The target is Csm2, a Cms protein of an archaeal CRISPR system; the sequence shown may be one domain of it.

Target sequence: MDRRNIVEKIKKDLPDILAGDSKKLVEDAEDLGELLGKEKREGGTGMTTSQIRNIFSEVKKMEFDKYKIELLRPKLAYTAGRHREVLPLQEVLDEAIKEIDDDEGKFDRFKDFFEAIVAYHRKWGKD

Starting antibody, heavy and light variable domains: VH: EVKLLESGPGLVQPSQTLSLTCTVSGFSLTDYGVSWVRQPPGKGLEWIAAIDWDGDKDYNSALKSRLSINRDTSKSQVFLKMNSLQTEDTAIYFCTRSSEFGSFDYWGPGTMVTVSS VL: DIQMTQSPPSLSASLGDKVTITCQASQDAQNLLAWYQQKPGKAPRQLIRYVSILELGTPSRFSGSGSGRDFSFSISNVASEDIASYYCLQLYMGSTFGAGTKLEIK

This is the structural model for those sequences.
Amino acid sequence: MDRRNIVEKIKKDLPDILAGDSKKLVEDAEDLGELLGKEKREGGTGMTTSQIRNIFSEVKKMEFDKYKIELLRPKLAYTAGRHREVLPLQEVLDEAIKEIDDDEGKFDRFKDFFEAIVAYHRKWGKD
Amino acid sequence: EVKLLESGPGLVQPSQTLSLTCTVSGFSLTDYGVSWVRQPPGKGLEWIAAIDWDGDKDYNSALKSRLSINRDTSKSQVFLKMNSLQTEDTAIYFCTRSSEFGSFDYWGPGTMVTVSS
Amino acid sequence: DIQMTQSPPSLSASLGDKVTITCQASQDAQNLLAWYQQKPGKAPRQLIRYVSILELGTPSRFSGSGSGRDFSFSISNVASEDIASYYCLQLYMGSTFGAGTKLEIK
Repeated sequence: MDRRNIVEKIKKDLPDILAGDSKKLVEDAEDLGELLGKEKREGGTGMTTSQIRNIFSEVKKMEFDKYKIELLRPKLAYTAGRHREVLPLQEVLDEAIKEIDDDEGKFDRFKDFFEAIVAYHRKWGKD
Repeated sequence: EVKLLESGPGLVQPSQTLSLTCTVSGFSLTDYGVSWVRQPPGKGLEWIAAIDWDGDKDYNSALKSRLSINRDTSKSQVFLKMNSLQTEDTAIYFCTRSSEFGSFDYWGPGTMVTVSS
Repeated sequence: DIQMTQSPPSLSASLGDKVTITCQASQDAQNLLAWYQQKPGKAPRQLIRYVSILELGTPSRFSGSGSGRDFSFSISNVASEDIASYYCLQLYMGSTFGAGTKLEIK
């Protein structure tokens, strides 16, 4: 599945993932983790382990706060605009944040999803 | 207090290389990026180059082949070089600090560069 | 690169009017959009970041809105101190200013 098709499938799945579909959460996190972690010559984007951990560490610490969660969106977009290897992550997370809206349970599952992406990225990613 | 100050040659001849320095105080270059923006007399603003807090560089695509941006974080200085100057490069050159969202929150007063025979 | 089309290039308003300036991006700018005021002979001043967030010290009669590719900036109750040029700036893919709008008071 090419890069665009993977991202669009995951975006379509996000409502189910954030509503609690653990099978889709794990399957899509694995696919995205592989896409981000593989080197460009292997069909990935080459996002490093340090890059994804740095972004996740900020999200991991966050408590549910609709305003602060919304401000993640410009931060992710700015990072991806300067580090093109981050673009698939930014697109997926941006759509996921919109799906959270004012739902704390969806925010919890958003963090679970991002953590799973980080875990699967480790299989492929370089420092 | 956050400050930025541009310094440069003022008058240069066509085909020469422009060298500009932005000296900053009140913040660390390892915490915030700096951009260069120019404004020809009577015209609008044009972003030309940036160096971010992590040292990543970005250039206006129309000018990229003539530009080089660098920094010395220990001296709190950012440097811009522009090769092959033309009269159309006559402008006020500003340096500005990138905020947490990348927008430009603090500006220097600008330095006028005139490219003339 | 993202191109920014700003309109109108100039405005003439009476004191107390509401004025609106628009910027259109050539592609989705991810709401990384700011608005600047520049008075003659001065460096630009940031008024608004992230489409609609007023900077500290920006009067509440200034506002921004929009999303995606289409953005607006408005001044309610225009005052004489608002005589300036106004610019949008996108920050998503590189950085691109709009061409600017000169506001005059008649």

The structures and every statement about binding come from computation, not from experiments.

The first design carried light Tyr50→Asn, and its likely effect was weaker predicted binding. The baseline stayed as it was. (Residues are numbered sequentially along each chain.) Light Tyr50 is in CDR-L2, where its ring packed against the target's Pro74. The modelled Asn50 had no reliable position against the target. A plausible reason is that a small polar side chain is a poor replacement for an aromatic ring beside a proline.

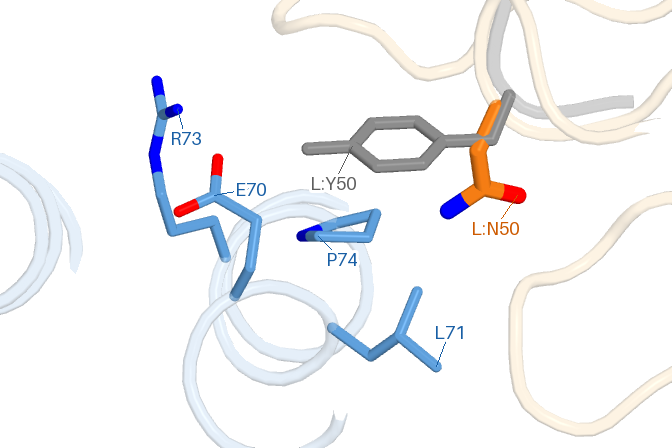
Close-up of light Tyr50→Asn near target residues Glu70, Leu71, Arg73 and Pro74, with the old side chain in gray, the new one in orange and the target in blue. These views use one predicted model apiece and draw its polar contacts as dashes; some don't hold up in repeat predictions, and the text doesn't count them.

Next came a double substitution, heavy Asp52→Glu / light Tyr50→Phe. Note that it was expected to leave the complex with the target about unchanged, so neither substitution was kept. Heavy Asp52, in CDR-H2, had a hydrogen bond to the target's Tyr78 and a salt bridge with its Arg82. Glu52 kept the hydrogen bond and packed against Tyr78, but the salt bridge was gone. Light Phe50 still covered Pro74 and also reached Leu71, which suits a ring that has lost its polar hydroxyl. With both changed together, a small gain at one position could be hiding a small loss at the other.

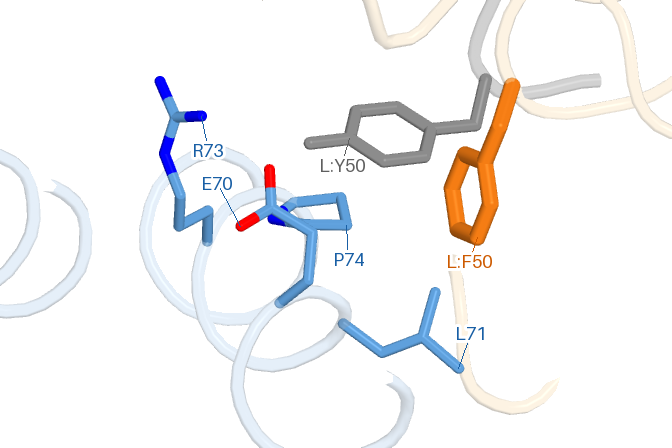
Close-up of light Tyr50→Phe with target residues Glu70, Leu71, Arg73 and Pro74.

Another CDR-H2 pair followed, heavy Asp54→Thr / heavy Asp58→Ser. This variant's predicted grip on the target was about the same as before, and the baseline didn't change. Asp54 had only grazed the target's His83, and Asp58 had only grazed its Arg82. Neither Thr54 nor Ser58 made a lasting contact. The likely reason is simple: there was little contact to lose at either position.

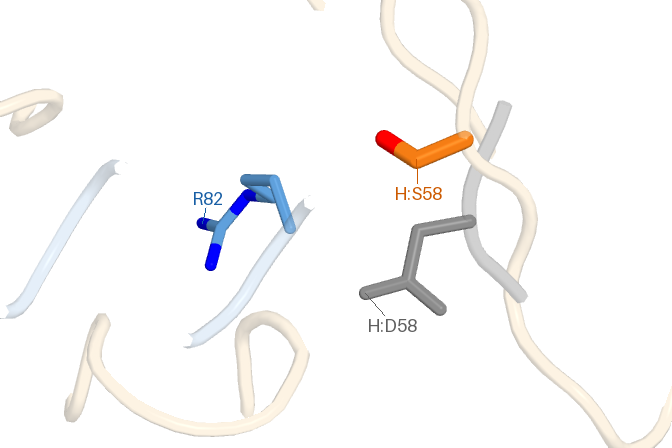
Close-up of heavy Asp58→Ser with target residue Arg82.

The fourth design was light Leu32→Ala. Its predicted affinity, set against the baseline, came out far behind, so Leu32 stayed. This CDR-L1 residue packed on the target's Pro74, Ala77 and Tyr78, a mostly hydrophobic patch. Ala32 had no dependable placement there. Ala is much smaller than Leu, so it probably left that patch poorly covered.

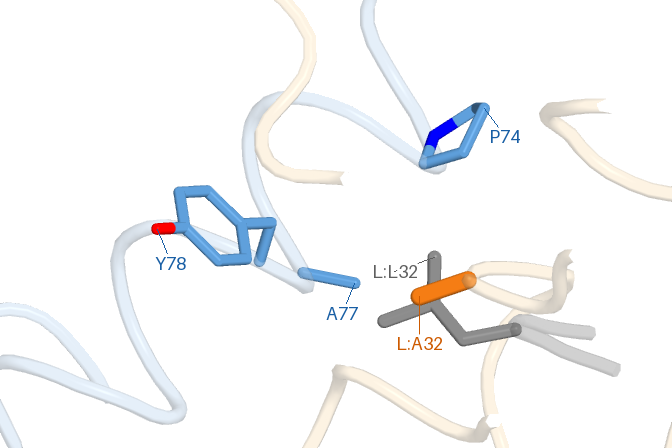
Close-up of light Leu32→Ala with target residues Pro74, Ala77 and Tyr78.

Then a pair split across the chains: heavy Phe101→Ala / light Tyr50→Asp. The likely effect was much weaker predicted binding, and the baseline stood. Heavy Phe101, in CDR-H3, had packed on the target's Leu71 and Pro74, while light Tyr50 had packed on Pro74. Neither replacement settled into a trustworthy position. Two aromatic side chains were lost from the same area at once, which probably explains the damage, but this design can't say how much each loss contributed.

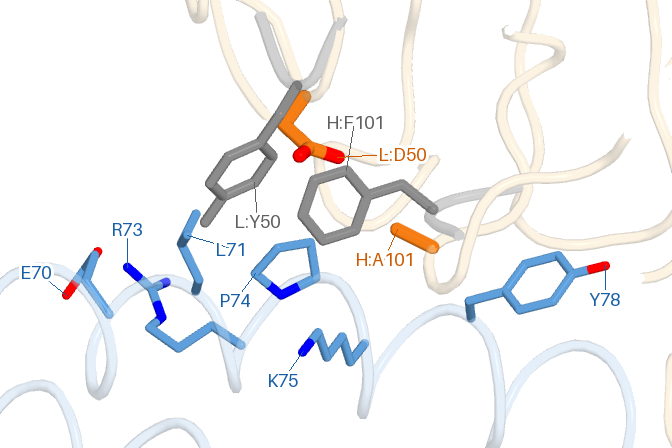
Close-up of heavy Phe101→Ala and light Tyr50→Asp with target residues Glu70, Leu71, Arg73, Pro74, Lys75 and Tyr78.

Back at light position 32, the substitution was Leu32→Val. Note that it was expected to weaken the complex with the target, though not as badly as Ala had, and it was dropped. Leu32's contacts with Pro74, Ala77 and Tyr78 were again the ones at stake, and Val32 had no reliable pose against them. Val is hydrophobic but smaller than Leu, so it may simply have filled the space less well.

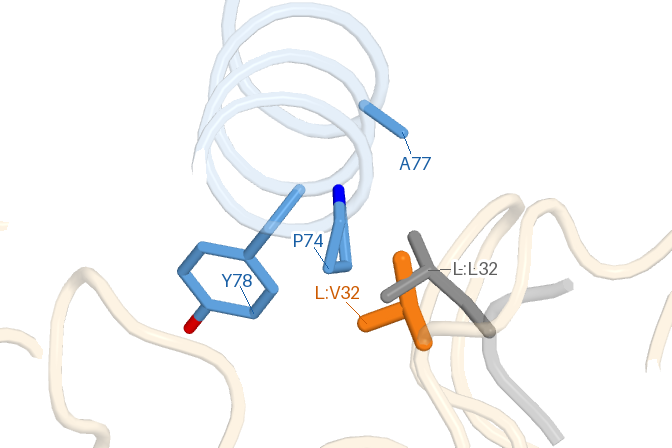
Close-up of light Leu32→Val with target residues Pro74, Ala77 and Tyr78.

The next design changed CDR-L3, with light Met93→Phe. Its predicted grip on the target was tighter than before, so it became the new baseline. Met93 had packed on the target's Arg84 alone. Phe93 kept that contact and added Gly81 and Leu87. The broad aromatic ring probably helped by covering more of the surface, including the greasy Leu87.

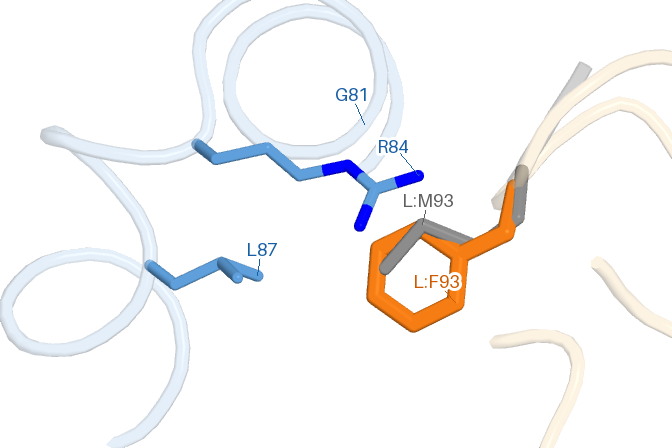
Close-up of light Met93→Phe with target residues Gly81, Arg84 and Leu87.

With Phe93 in place, light Leu32→Ile was tried. The predicted affinity, set against that baseline, came out far behind, and Leu32 was retained. As with Ala and Val, the new side chain had no dependable position over Pro74, Ala77 and Tyr78. Ile has the same number of atoms as Leu, so lost bulk can't be the reason here. The different branching is the likelier culprit, which suggests that this site is sensitive to shape as well as size.

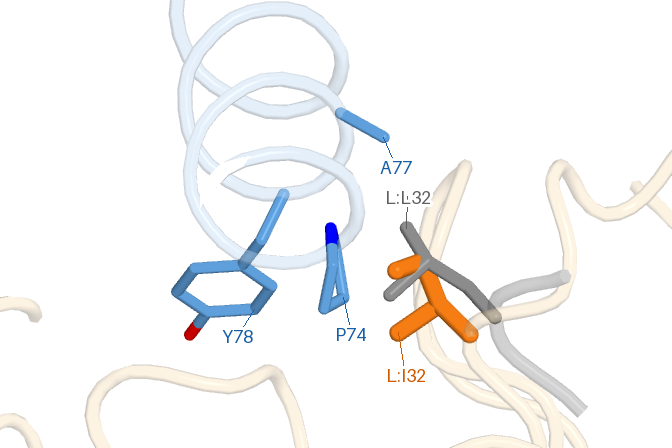
Close-up of light Leu32→Ile with target residues Pro74, Ala77 and Tyr78.

Heavy Phe101→Glu came next, this time without a partner. Its likely effect was weaker predicted binding, and Phe101 stayed. In the current baseline Phe101 packed on the target's Lys75; Glu101 packed on Lys75 and Pro74. The neighboring heavy Glu100 also gained a salt bridge with Lys75, but it now sat close to the target's Glu58, a like charge. Elsewhere, heavy Asp56 lost its hydrogen bond to His83, light Gln30 lost its packing on Ala77, and the backbone of light Leu91 lost its hydrogen bond to Arg82. The new charge pairing probably didn't make up for the lost aromatic ring and those scattered contacts.

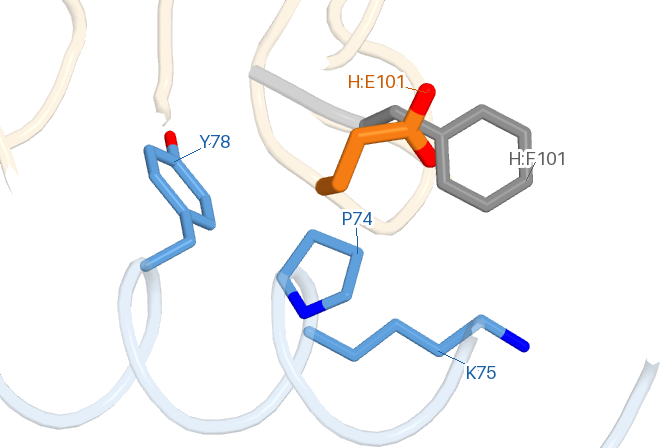
Close-up of heavy Phe101→Glu with target residues Pro74, Lys75 and Tyr78.

Light Tyr92→Arg, in CDR-L3, was the following design. Note that it was expected to strengthen the complex with the target, and it joined Phe93 in the baseline. On paper it looks like a poor trade. Tyr92 had packed on the target's Ala77 and Gly81, hydrogen-bonded to Gln90, and made a backbone hydrogen bond to Arg82. Arg92 only brushed Gly81 and Leu87. Light Gln30's packing on Ala77 and light Leu91's backbone hydrogen bond to Arg82 also went, while heavy Asp52 regained its salt bridge with Arg82. That one gain may have helped, but the contacts as a whole don't explain the improvement.

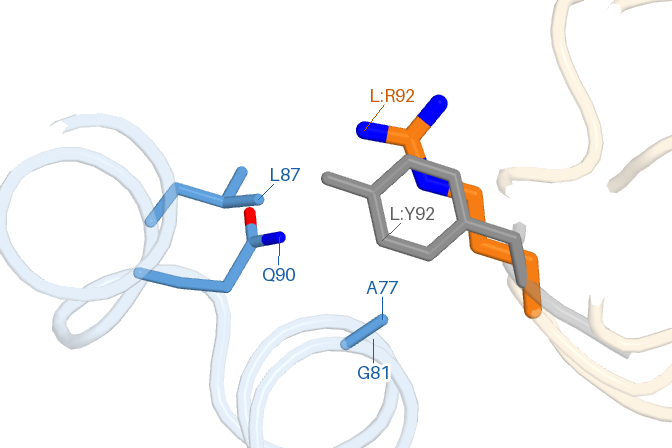
Close-up of light Tyr92→Arg with target residues Ala77, Gly81, Leu87 and Gln90.

Another cross-chain pair followed: heavy Asp52→Tyr / light Asn31→Leu. This variant's predicted grip on the target was tighter than before, and both substitutions were carried forward. Heavy Tyr52 gave up Asp52's salt bridge with Arg82 but hydrogen-bonded to that arginine and packed on it. Light Asn31, in CDR-L1, had no steady contact, whereas Leu31 packed on the target's Arg73 and Pro74. Light Tyr50 also picked up Leu71. The added packing in both places probably helped, but nothing here separates the two contributions.

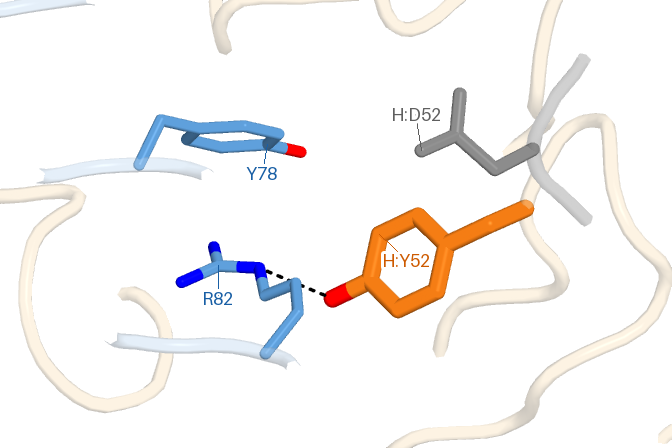
Close-up of heavy Asp52→Tyr with target residues Tyr78 and Arg82.

Next door to Leu31, light Gln30→His was tested. Its predicted affinity, set against the baseline, came out ahead, so His30 was kept. Gln30 had a hydrogen bond to the target's Gln90. His30 exchanged it for one to Asp94 and packed on Arg73, Ala77 and Asp94. A plausible reason is that His is both polar and aromatic, so it can pair with an acidic residue and still offer a flat face for packing.

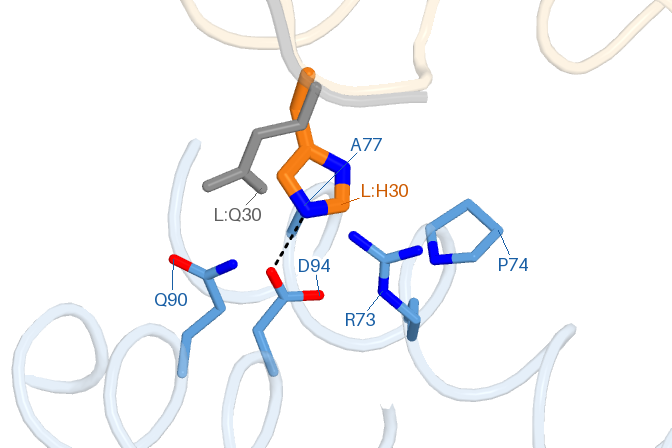
Close-up of light Gln30→His with target residues Arg73, Pro74, Ala77, Gln90 and Asp94.

Light Arg92, now part of the baseline, was then changed to Leu. The likely effect of Arg92→Leu was much weaker predicted binding, and Arg92 stayed. Its backbone had been hydrogen-bonded to the target's Arg82; Leu92 lost that and only skimmed Ala77 and Gly81. Heavy Asp54 and Asp56 both gained salt bridges with Arg82, while heavy Tyr52 lost its hydrogen bond to Arg82, Asp54 lost the one to His83, and light His30 lost its packing on Arg73. Losing a positive charge at position 92 may matter, although the contacts don't show what that charge was doing.

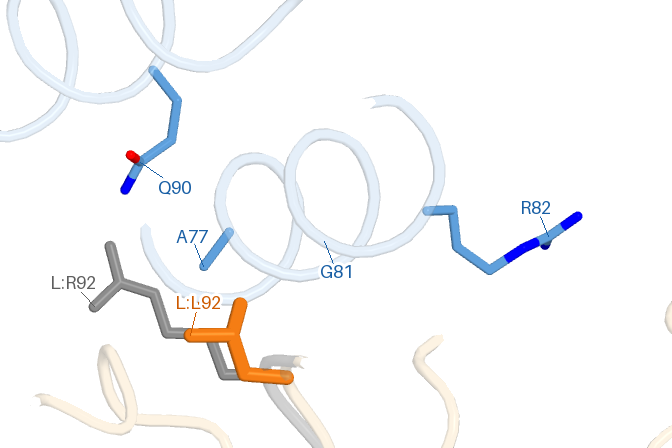
Close-up of light Arg92→Leu with target residues Ala77, Gly81, Arg82 and Gln90.

In CDR-H3, heavy Glu100→Thr was tried. Note that it was expected to weaken the complex with the target severely, and the baseline was left alone. Glu100 had only lightly touched the target's Tyr78, and Thr100 had no reliable pose. So slight a contact doesn't account for so large a predicted loss. The missing negative charge is one possible factor, but nothing in the contacts confirms it.

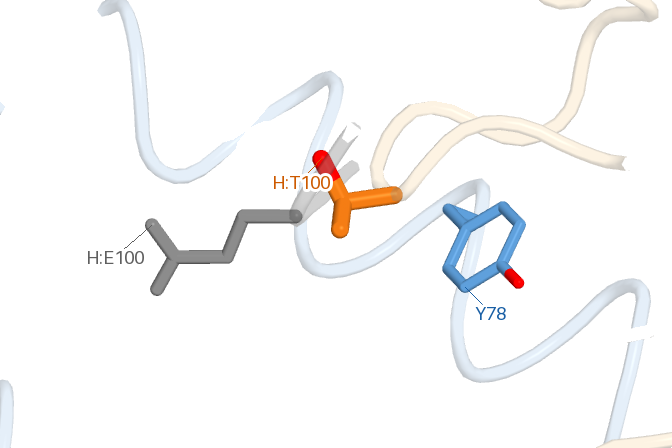
Close-up of heavy Glu100→Thr with target residue Tyr78.

Light position 92 came up again with Arg92→Gln. This variant's predicted grip on the target was far looser than before, so Arg92 remained. Unlike Leu92, Gln92 made real contacts, packing on Ala77 and hydrogen-bonding through its side chain to that residue's backbone. The changes elsewhere matched those seen with Leu92: two new salt bridges from heavy Asp54 and Asp56 to Arg82, and the same three losses. Gln is polar but uncharged, so the result again fits a preference for positive charge, as an inference only.

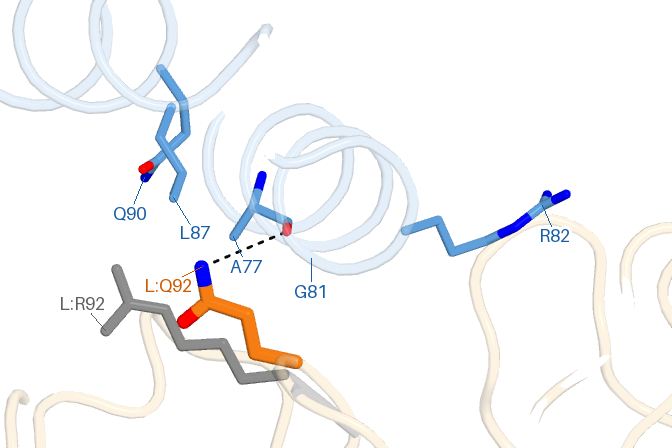
Close-up of light Arg92→Gln with target residues Ala77, Gly81, Arg82, Leu87 and Gln90.

Light Phe93→Met put the original residue back at position 93, now in the much-altered baseline. The predicted affinity came out far behind, and Phe93 was retained. Phe93 had been packing on Gly81, Arg84 and Leu87, and Met93 had no dependable placement there. This agrees with the earlier result in the opposite direction: the broad ring probably covers this patch better than a flexible, narrow chain.

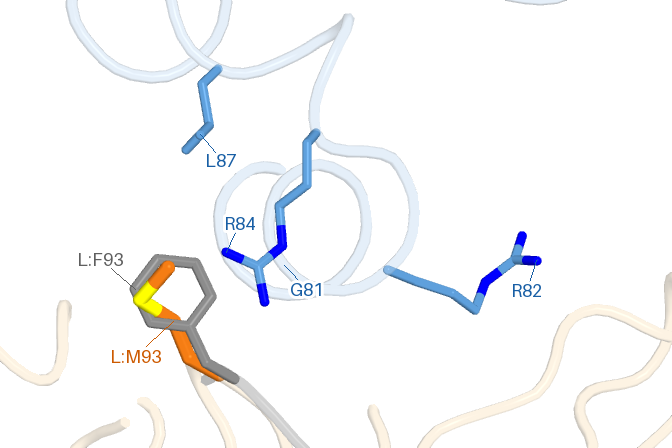
Close-up of light Phe93→Met with target residues Gly81, Arg82, Arg84 and Leu87.

Light Leu91→Phe was also tried in CDR-L3. Its likely effect was predicted binding neither clearly stronger nor weaker, so Leu91 stayed. Leu91 had contributed a backbone hydrogen bond to Arg82; Phe91 packed on Tyr78 instead. Heavy Asp54 and Asp56 again gained salt bridges with Arg82, while heavy Tyr52 and the backbone of light Arg92 lost their hydrogen bonds to it, and Asp54 lost the one to His83. New aromatic packing may have offset those losses. It's a useful comparison, because much the same reshuffling around Arg82 accompanied the large predicted losses at position 92, so that reshuffling alone probably doesn't explain them.

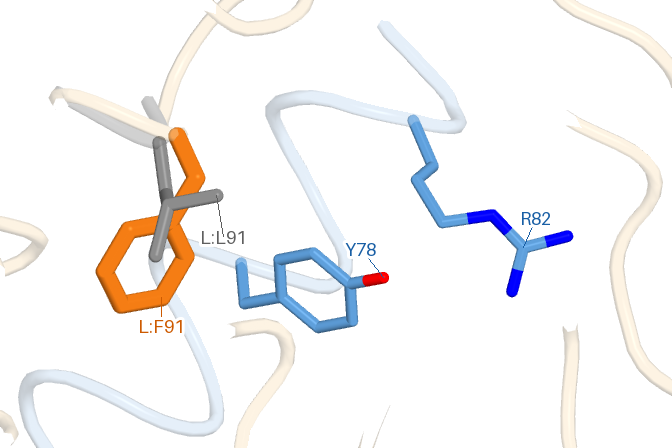
Close-up of light Leu91→Phe with target residues Tyr78 and Arg82.

The best design overall was therefore the baseline with five substitutions: heavy Asp52→Tyr and light Gln30→His, Asn31→Leu, Tyr92→Arg and Met93→Phe. It was predicted to bind far better than the starting antibody.

Final antibody, heavy and light variable domains: VH: EVKLLESGPGLVQPSQTLSLTCTVSGFSLTDYGVSWVRQPPGKGLEWIAAIYWDGDKDYNSALKSRLSINRDTSKSQVFLKMNSLQTEDTAIYFCTRSSEFGSFDYWGPGTMVTVSS VL: DIQMTQSPPSLSASLGDKVTITCQASQDAHLLLAWYQQKPGKAPRQLIRYVSILELGTPSRFSGSGSGRDFSFSISNVASEDIASYYCLQLRFGSTFGAGTKLEIK

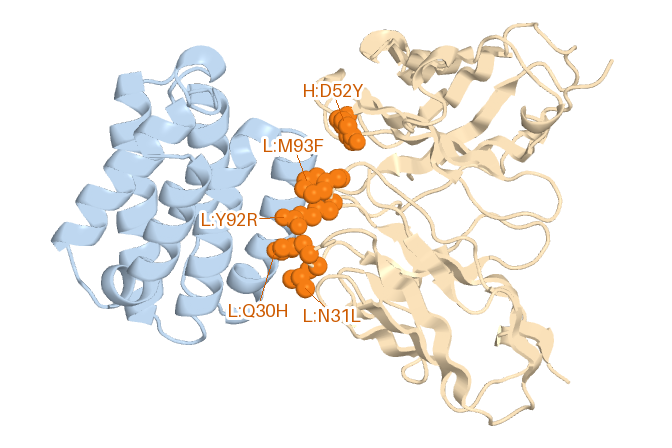
The whole final complex, with the target in pale blue, the binder in pale orange and the side chains that differ from the start as orange spheres.

As for what this target wants from a binder, the predictions favor a well-fitted hydrophobic and aromatic surface, with polar groups where the target offers partners. The firmest lesson is light position 32: keep Leu over Pro74, Ala77 and Tyr78, since Ala, Val and Ile all lost ground. Light position 93 wants Phe over Gly81, Arg84 and Leu87, and Met did worse in both comparisons.

At light position 50, an aromatic side chain looks right beside Leu71 and Pro74. Asn was worse there, while Phe and Asp were only tested alongside other changes. Heavy position 101 also favors Phe: Glu was worse by itself, and Ala failed only in company with Asp50.

Light position 30 favors His, which can reach Asp94. Leu at light 31 and Tyr at heavy 52 look promising against Arg73/Pro74 and Arg82, but they arrived together, so neither has earned separate credit. Light position 92 favors Arg over Tyr, Leu and Gln, and heavy position 100 favors Glu over Thr, though the contacts explain neither preference well.

What to avoid is trimming or reshaping the hydrophobic core, putting small polar residues where rings pack, and judging a substitution by its contact list alone.